# Antibody Fv design against the CLMP1 PB1 domain

Target, the PB1 domain of Arabidopsis thaliana CLMP1: WRPLKFVYDHDIRLGQMPVNCRFKELREIVSSRFPSSKAVLIKYKDNDGDLVTITSTAELKLAESAADCILTKEPDTDKSDSVGMLRLHVVDV

Starting Fv: VH: QITLKESGPTLVKPTQTLTLTCTFSGFSLSSGGVYISWIRQPPGKALEWLALIDFDDEKSNNPSLKSRLTVTKDTSKNQVVLTMTNMDPVDTATYYCARGRIFQGMSYWGQGTLVTVSS VL: DIQMTQSPSSLSTSVGDRVTITCRASQGIEKQLAWYQQKPGKAPKLLIYEASNLKSGVASRFSGSGSGTDFTFTISSLQPEDVATYFCQQNDYYRFTFGQGTKLEIK

Structure prediction before any mutation:
Amino acid sequence: WRPLKFVYDHDIRLGQMPVNCRFKELREIVSSRFPSSKAVLIKYKDNDGDLVTITSTAELKLAESAADCILTKEPDTDKSDSVGMLRLHVVDV
Amino acid sequence: QITLKESGPTLVKPTQTLTLTCTFSGFSLSSGGVYISWIRQPPGKALEWLALIDFDDEKSNNPSLKSRLTVTKDTSKNQVVLTMTNMDPVDTATYYCARGRIFQGMSYWGQGTLVTVSS
Amino acid sequence: DIQMTQSPSSLSTSVGDRVTITCRASQGIEKQLAWYQQKPGKAPKLLIYEASNLKSGVASRFSGSGSGTDFTFTISSLQPEDVATYFCQQNDYYRFTFGQGTKLEIK
């Protein structure tokens, strides 16, 4: 499972998704966690600091690759995570 | 190996600002998913979460105290600093800093420091 | 803000008895709940995270269950060293909240 931070309206909610998550599955997770919201966009921050909308499984994989590139691995003092934290911005349309 | 220790004044007068330092060792606050949290406990009462700062520089404060709290980190000194303004006798409590990982709770705690607020 | 309500507030029972403490969240928090044990004059100790995962080095008589809003902490057979106050804590939102605590004593 991949850990998630959902950023919505100045609040952060923690979540998880399968490591090989499809975009449709991510939208279902977001819909279930934010059931009162209107239609939402899901965005990630790229290497330039720009918010980029995720619209497909391929774009989700790019966001995951970016998170994994910055993964810090701590030896042996706590349970280490093999996948990076993915920060997703949930934005009302 | 992982240790945390709270330091700062033990006696504060009403209206003064409290500054507490959490000095830690055995881990990096830049490690993925790691955070340091501040918690207080008035004598004989429940734990109250105050604030956190994490590996991503994310900060969060208890909404009931938000304007009074500031949390900062200095990774070069292995320190996290809590500042709490306008102290009142009801703020008399033991103050803890604790290290956790996202989803895994806070598994390392300092010994705590009692801060008494009295005129 | 998510309120965490523990029940009972205090409990007195005998060595060897099964102990059950409940924690209710004011809204759904999935499995993002931790249980802590605190003995007088000491910092809290993490026992259980993600509702049911036992922290390494914690005795197997401790267990947790639940999801959503209703959570249960169980000691299968109470031992003298288990006299403490127990707290639940949610970490679904990145502004944590604790339950008010349950004081456990031996008759």

The site centers on the target strand from Asp11 to Gln16, with Pro3, Lys5, Met85, Arg87 and the helix residue Arg33 around it. Binder residues carry H: (heavy chain) or L: (light chain), and unprefixed residues are the target's. Numbering is sequential along each chain.

All structures and binding effects here are model predictions, and experiments might show something different. Each trial makes its swaps in the reference, the best design so far.

## The heavy-chain loops and CDR-L3

Trial 1 pairs H:S28Y with H:Y108S. H:Ser28 only grazes Glu74, and H:Tyr108 has no consistent target contact. Predicted affinity is about the same, so the starting design remains the reference. Neither new residue engages the target, which probably explains the indifference.

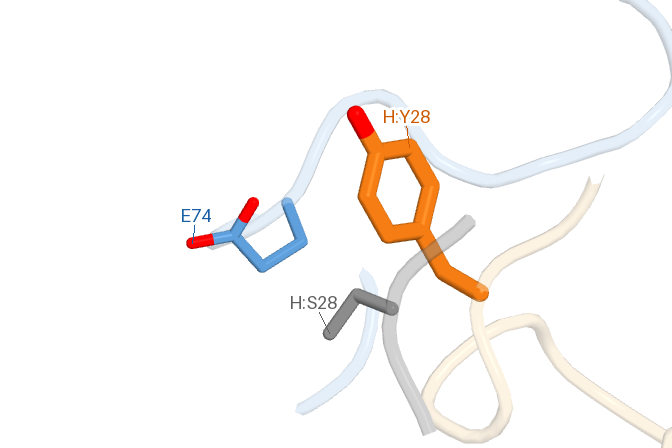
H:S28Y near Glu74, with the old side chain gray, the new one orange and target residues blue. The close-ups each come from a single predicted structure, whose polar contacts are dashed; a bond that most other predictions lack is treated as absent in the text.

Trial 2 makes H:D56K and H:E58I in CDR-H2. H:Asp56 forms a salt bridge with Lys5, while H:Glu58 pairs with Arg87 and rests against Ile12. The variant is a poorer predicted binder and is dropped. It cannot be placed reliably on the target. Removing both acids and adding a lysine near basic residues plausibly turns attraction into repulsion.

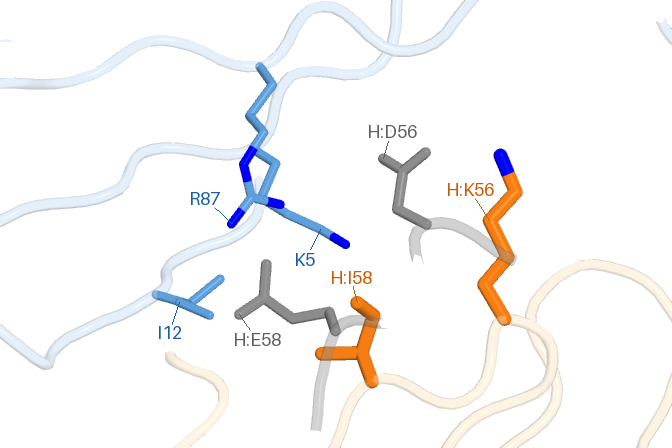
H:D56K and H:E58I with target Lys5, Ile12 and Arg87.

Trial 3 combines H:S107D, at a position with no lasting contact, and L:Y94L. L:Tyr94 lies against Lys5, Ile12 and Leu14, and its backbone hydrogen-bonds to that of Ile12. The pair is computed to be neutral and is not kept. The pose shifts, but leucine retains the backbone bond and the contacts with Ile12 and Leu14, suggesting that another hydrophobic side chain can serve here.

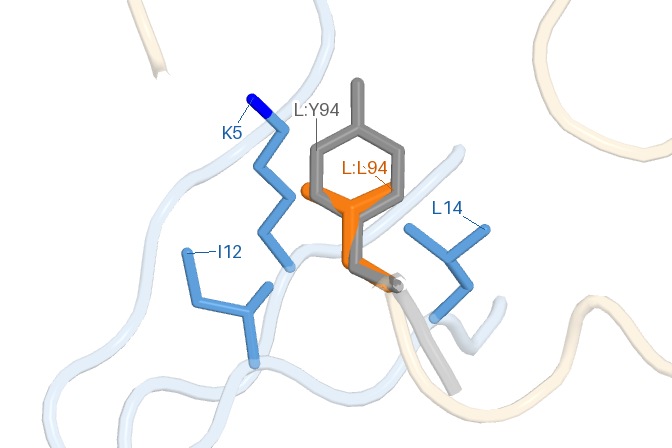
L:Y94L with target Lys5, Ile12 and Leu14.

Trial 4 introduces H:E58D and L:D92I. H:Glu58 contacts Ile12 and Arg87; L:Asp92 forms salt bridges with Arg13 and Arg33 and a backbone hydrogen bond with Leu14. Predicted affinity is higher, and this becomes the reference. In a shifted pose, H:Asp58 pairs with both Lys5 and Arg87, while L:Ile92 gives up the salt bridges but keeps the backbone bond. The shorter acid may fit the basic pair better, though this trial cannot apportion credit.

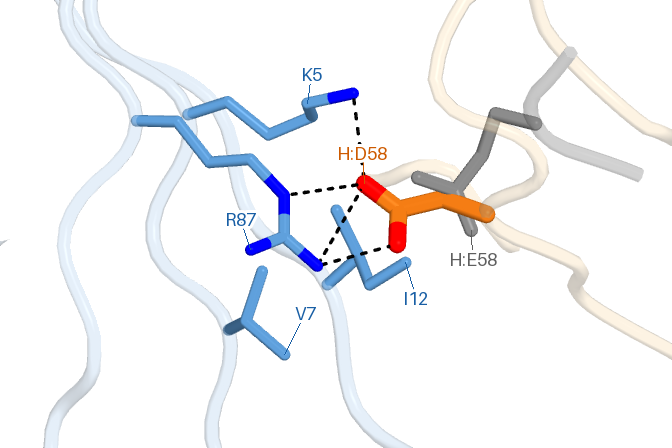
H:E58D with target Lys5, Val7, Ile12 and Arg87.

## The heavy chain around Met85 and the Glu74 loop

Trial 5 makes H:Q104D in CDR-H3, where the glutamine just brushes Lys79. Predicted affinity hardly moves, and the reference stands. The aspartate gains a salt bridge with Lys79, but an ion pair at the edge of an interface may barely repay the cost of shedding water.

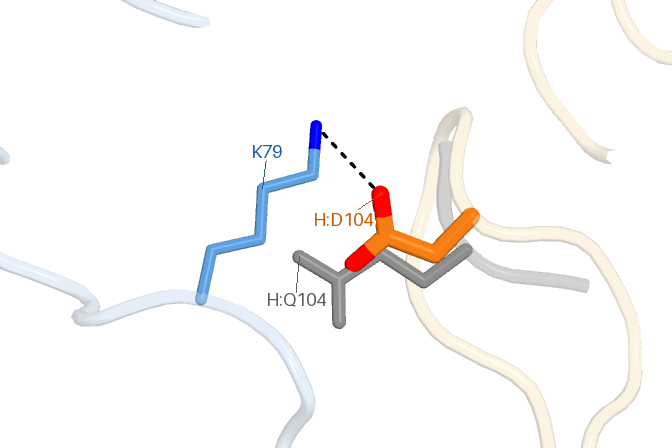
H:Q104D beside target Lys79.

Trial 6, H:F55I, replaces a ring that rests on Met85. The variant is expected to bind about as well and is not adopted. Isoleucine makes no stable target contact, and H:Ile102 also leaves Met85. New hydrogen bonds elsewhere, to Glu74 and Asp76, may compensate, or the lost packing may matter little.

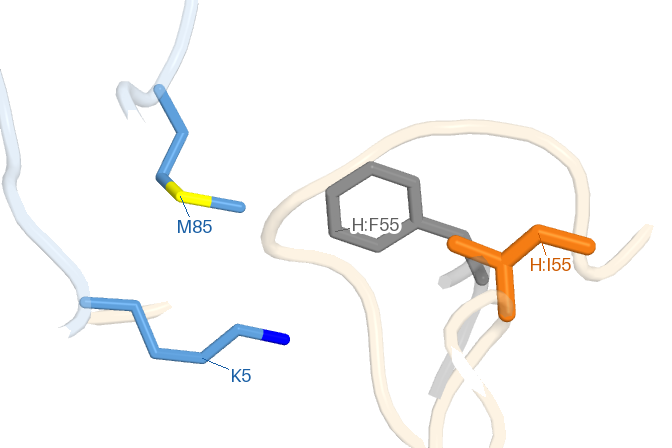
H:F55I with target Lys5 and Met85.

Trial 7 joins H:G32Y to H:D56E. H:Gly32 scarcely reaches Thr72, and H:Asp56 now pairs with Lys5 and Arg87. The result is expected to be a stronger binder, and both swaps carry forward. H:Tyr32 lies against Leu71 and Met85 and hydrogen-bonds to the Met85 backbone, while H:Glu56 keeps both salt bridges. Extra surface buried by the ring is a plausible reason, but the longer acid could also contribute.

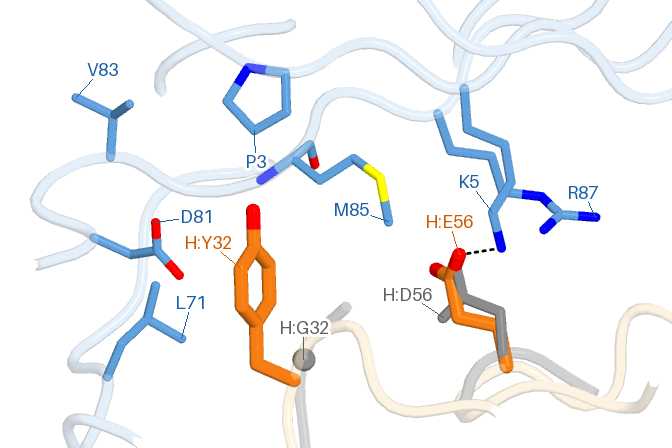
H:G32Y and H:D56E with target residues including Lys5, Leu71, Met85 and Arg87.

Trial 8 tests H:F55W with L:Y93D. The old rings touch Met85 and Arg13, respectively. The computed effect is roughly nil, so neither swap stays. Tryptophan reaches Lys5 as well as Met85 and the aspartate still touches Arg13, but L:Glu30 loses its salt bridge with Arg33. Gains and losses may cancel.

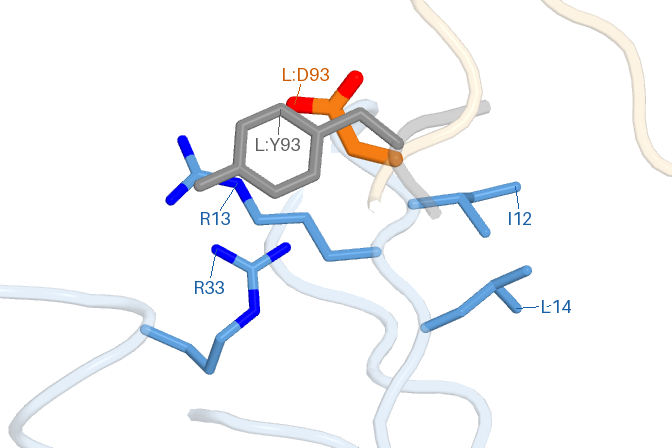
L:Y93D with target Ile12, Arg13, Leu14 and Arg33.

Trial 9 applies H:S31R to a serine in marginal contact with Glu74. Predicted affinity is essentially unchanged, and serine stays. The arginine forms a salt bridge with Asp76, while H:Phe103 loses contact with Pro3. As in trial 5, a new ion pair with this stretch of the target seems to offer little.

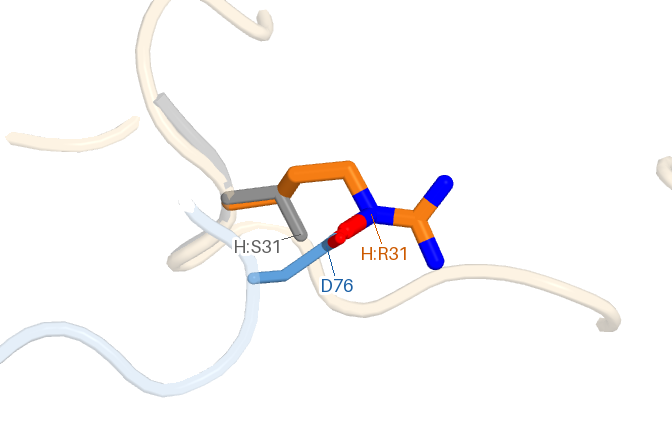
H:S31R near target Asp76, with the old binder laid onto the new pose.

## The central strand and its basic neighbors

Trial 10 combines L:E30D and L:Y93D. L:Glu30 pairs with Arg33, and L:Tyr93 leans on Arg13. Predicted affinity is probably lower, and the reference is retained. L:Asp30 has no regular partner, while L:Asp93 takes up Arg33 and bonds to the Leu14 backbone. The backbone hydrogen bonds from L:Ile92 to Leu14 and L:Tyr94 to Ile12 disappear, so disrupted pairing with the strand may be the cost.

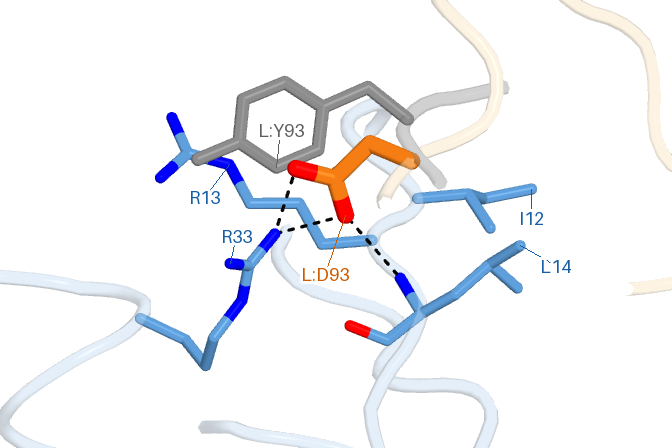
L:Y93D amid target Ile12, Arg13, Leu14 and Arg33.

Trial 11 makes L:E50W and L:Y93E. L:Glu50 barely meets Gln16, and L:Tyr93 contacts Arg13. The combination is computed to be unfavorable and is discarded. Tryptophan settles against Gln16 and the new glutamate forms a salt bridge with Arg13. However, H:Tyr32 loses its bond to Met85, and packing by H:Ile102 on Met85 and L:Ile92 on Leu14 is lost. These losses may outweigh the gains, and either swap could be responsible.

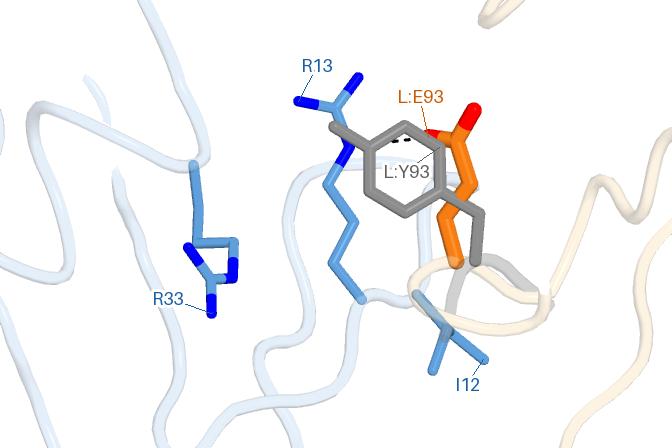
L:Y93E with target Ile12, Arg13 and Arg33.

Trial 12 pairs H:E56F with H:S107G. H:Glu56 bridges Lys5 and Arg87, whereas H:Ser107 has no steady partner on the target. This variant is expected to be a weaker binder and is set aside. Phenylalanine touches Arg87 but cannot replace the salt bridges, and the glycine stays unengaged. Lost charge pairing is the likely cause, echoing trial 2, though glycine might also loosen CDR-H3.

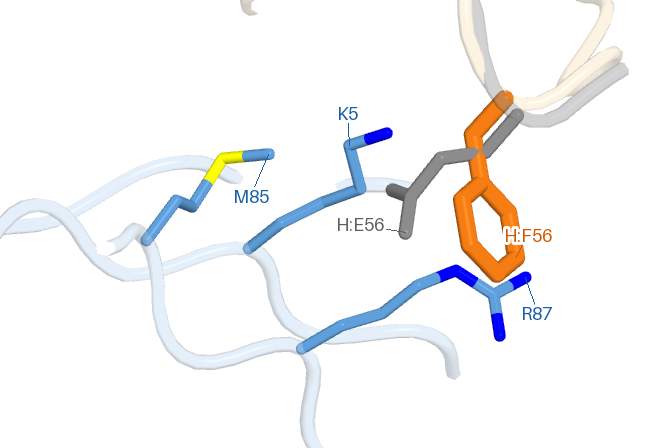
H:E56F with target Lys5, Met85 and Arg87.

Trial 13 introduces L:E30A and L:Y94E. L:Glu30 pairs with Arg33; L:Tyr94 covers Ile12 and Leu14 and bonds to the Ile12 backbone. Predicted affinity is far lower, and both swaps are dropped. No dependable pose emerges, so the new contacts are unknown. Placing a charge against hydrophobic side chains while removing a partner for Arg33 could account for the large loss.

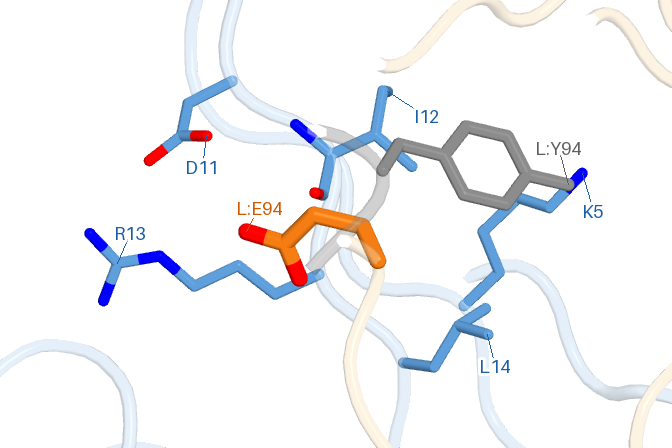
L:Y94E with target Lys5 and Asp11 through Leu14.

## The loops facing Arg13, Leu14 and Arg33

Trial 14 is the single swap L:Y93S, replacing the ring that lies on Arg13. It gives a better predicted binder, which becomes the reference. Serine still touches Arg13, and the pose shifts: L:Ile92 trades Leu14 packing for Arg33, L:Tyr94 reaches Lys5, and H:Phe103 reaches Gly15. A small neutral residue may let the loops settle without the competing charge interactions an acid can introduce here.

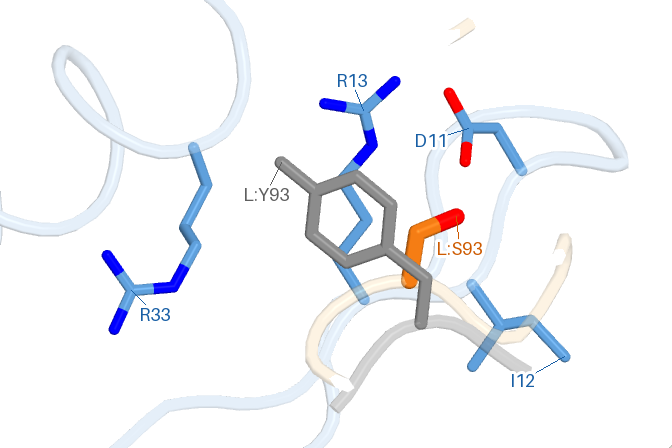
L:Y93S with target Asp11, Ile12, Arg13 and Arg33.

Trial 15 makes L:E30D alone, shortening the acid that pairs with Arg33. The swap is computed to be favorable and joins the reference. Aspartate keeps the salt bridge, and L:Ile92 regains its packing against Leu14, perhaps because the shorter side chain permits a closer fit. In trial 10 the same swap accompanies L:Asp93, which takes over Arg33, so its value appears to depend on its neighbors.

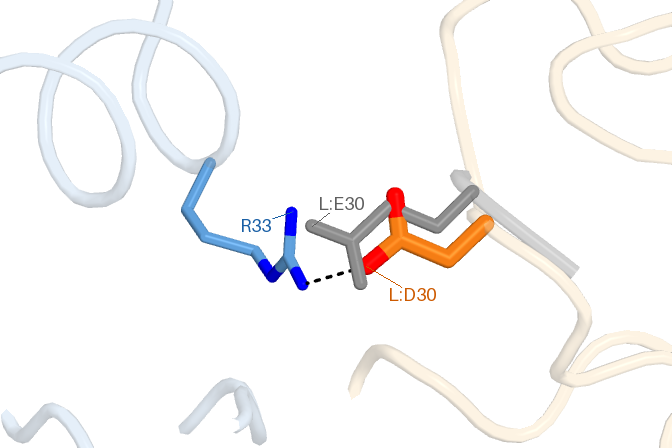
L:E30D beside target Arg33.

Trial 16, L:I92D, restores the starting residue. L:Ile92 lies against Leu14 and Arg33 and makes a backbone bond with Leu14. Predicted affinity is lower, so isoleucine stays. Aspartate keeps the backbone bond and forms salt bridges with Arg13 and Arg33, but the pose shifts, L:Asp30 loses Arg33 and L:Ser93 leaves Arg13. Hydrophobic packing seems more useful here than an acid competing for Arg33, which suggests that L:D92I contributes in trial 4.

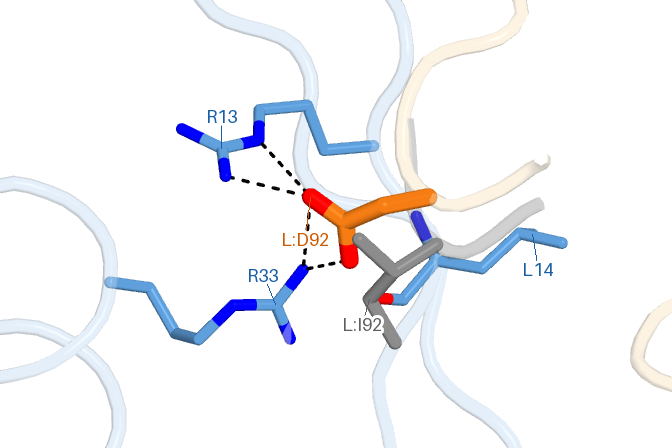
L:I92D with target Arg13, Leu14 and Arg33.

Trial 17 combines H:F103Y and L:I92L. H:Phe103 spans Pro3, Leu14, Gly15 and Gln16, and L:Ile92 touches Leu14 and Arg33. The variant is a comparable predicted binder, leaving the reference in place. Tyrosine keeps Pro3 and Leu14 and hydrogen-bonds to the backbones of Leu4 and Gly15. Leucine retains Arg33 and the Leu14 backbone bond. These conservative swaps may simply exchange some packing for polar contacts of similar worth.

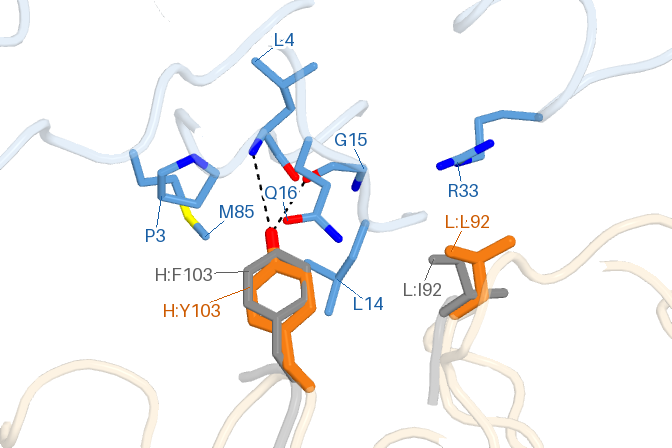
H:F103Y and L:I92L with target residues including Pro3, Leu4, Leu14, Gly15 and Arg33.

## The whole interface

The best design comes from trial 15 and carries H:G32Y, H:D56E, H:E58D, L:E30D, L:D92I and L:Y93S. Its predicted affinity is far higher than that of the starting Fv, and its interface is modelled with confidence.

Final Fv: VH: QITLKESGPTLVKPTQTLTLTCTFSGFSLSSYGVYISWIRQPPGKALEWLALIDFEDDKSNNPSLKSRLTVTKDTSKNQVVLTMTNMDPVDTATYYCARGRIFQGMSYWGQGTLVTVSS VL: DIQMTQSPSSLSTSVGDRVTITCRASQGIDKQLAWYQQKPGKAPKLLIYEASNLKSGVASRFSGSGSGTDFTFTISSLQPEDVATYFCQQNISYRFTFGQGTKLEIK

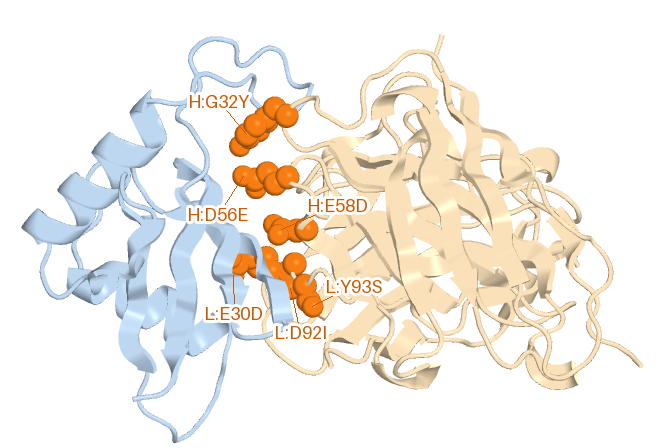
The final complex, with the target pale blue, the binder pale orange and side chains that differ from the start as orange spheres.

The predictions favor acids facing the target's basic residues, arranged around a hydrophobic center. H:Asp54 pairs with Lys5, H:Glu56 and H:Asp58 with both Lys5 and Arg87, and L:Asp30 with Arg33. In the center, Leu14 is covered by hydrophobic or aromatic side chains at H:Ile102, H:Phe103, L:Ile92 and L:Tyr94. The last two also pair their backbones with the target strand, and a small neutral serine is preferred between them. H:Tyr32 ends up against Glu74 rather than Met85, so its role is less certain.

The predictions argue against replacing the CDR-H2 acids with basic or hydrophobic residues, and against an acid in place of L:Ile92. Acids at the next two light-chain positions, tested only alongside other swaps, range from neutral to strongly unfavorable. Extra salt bridges to Asp76 or Lys79 bring no predicted gain, and a new ion pair appears to be a poor trade if it disturbs pairing with the central strand.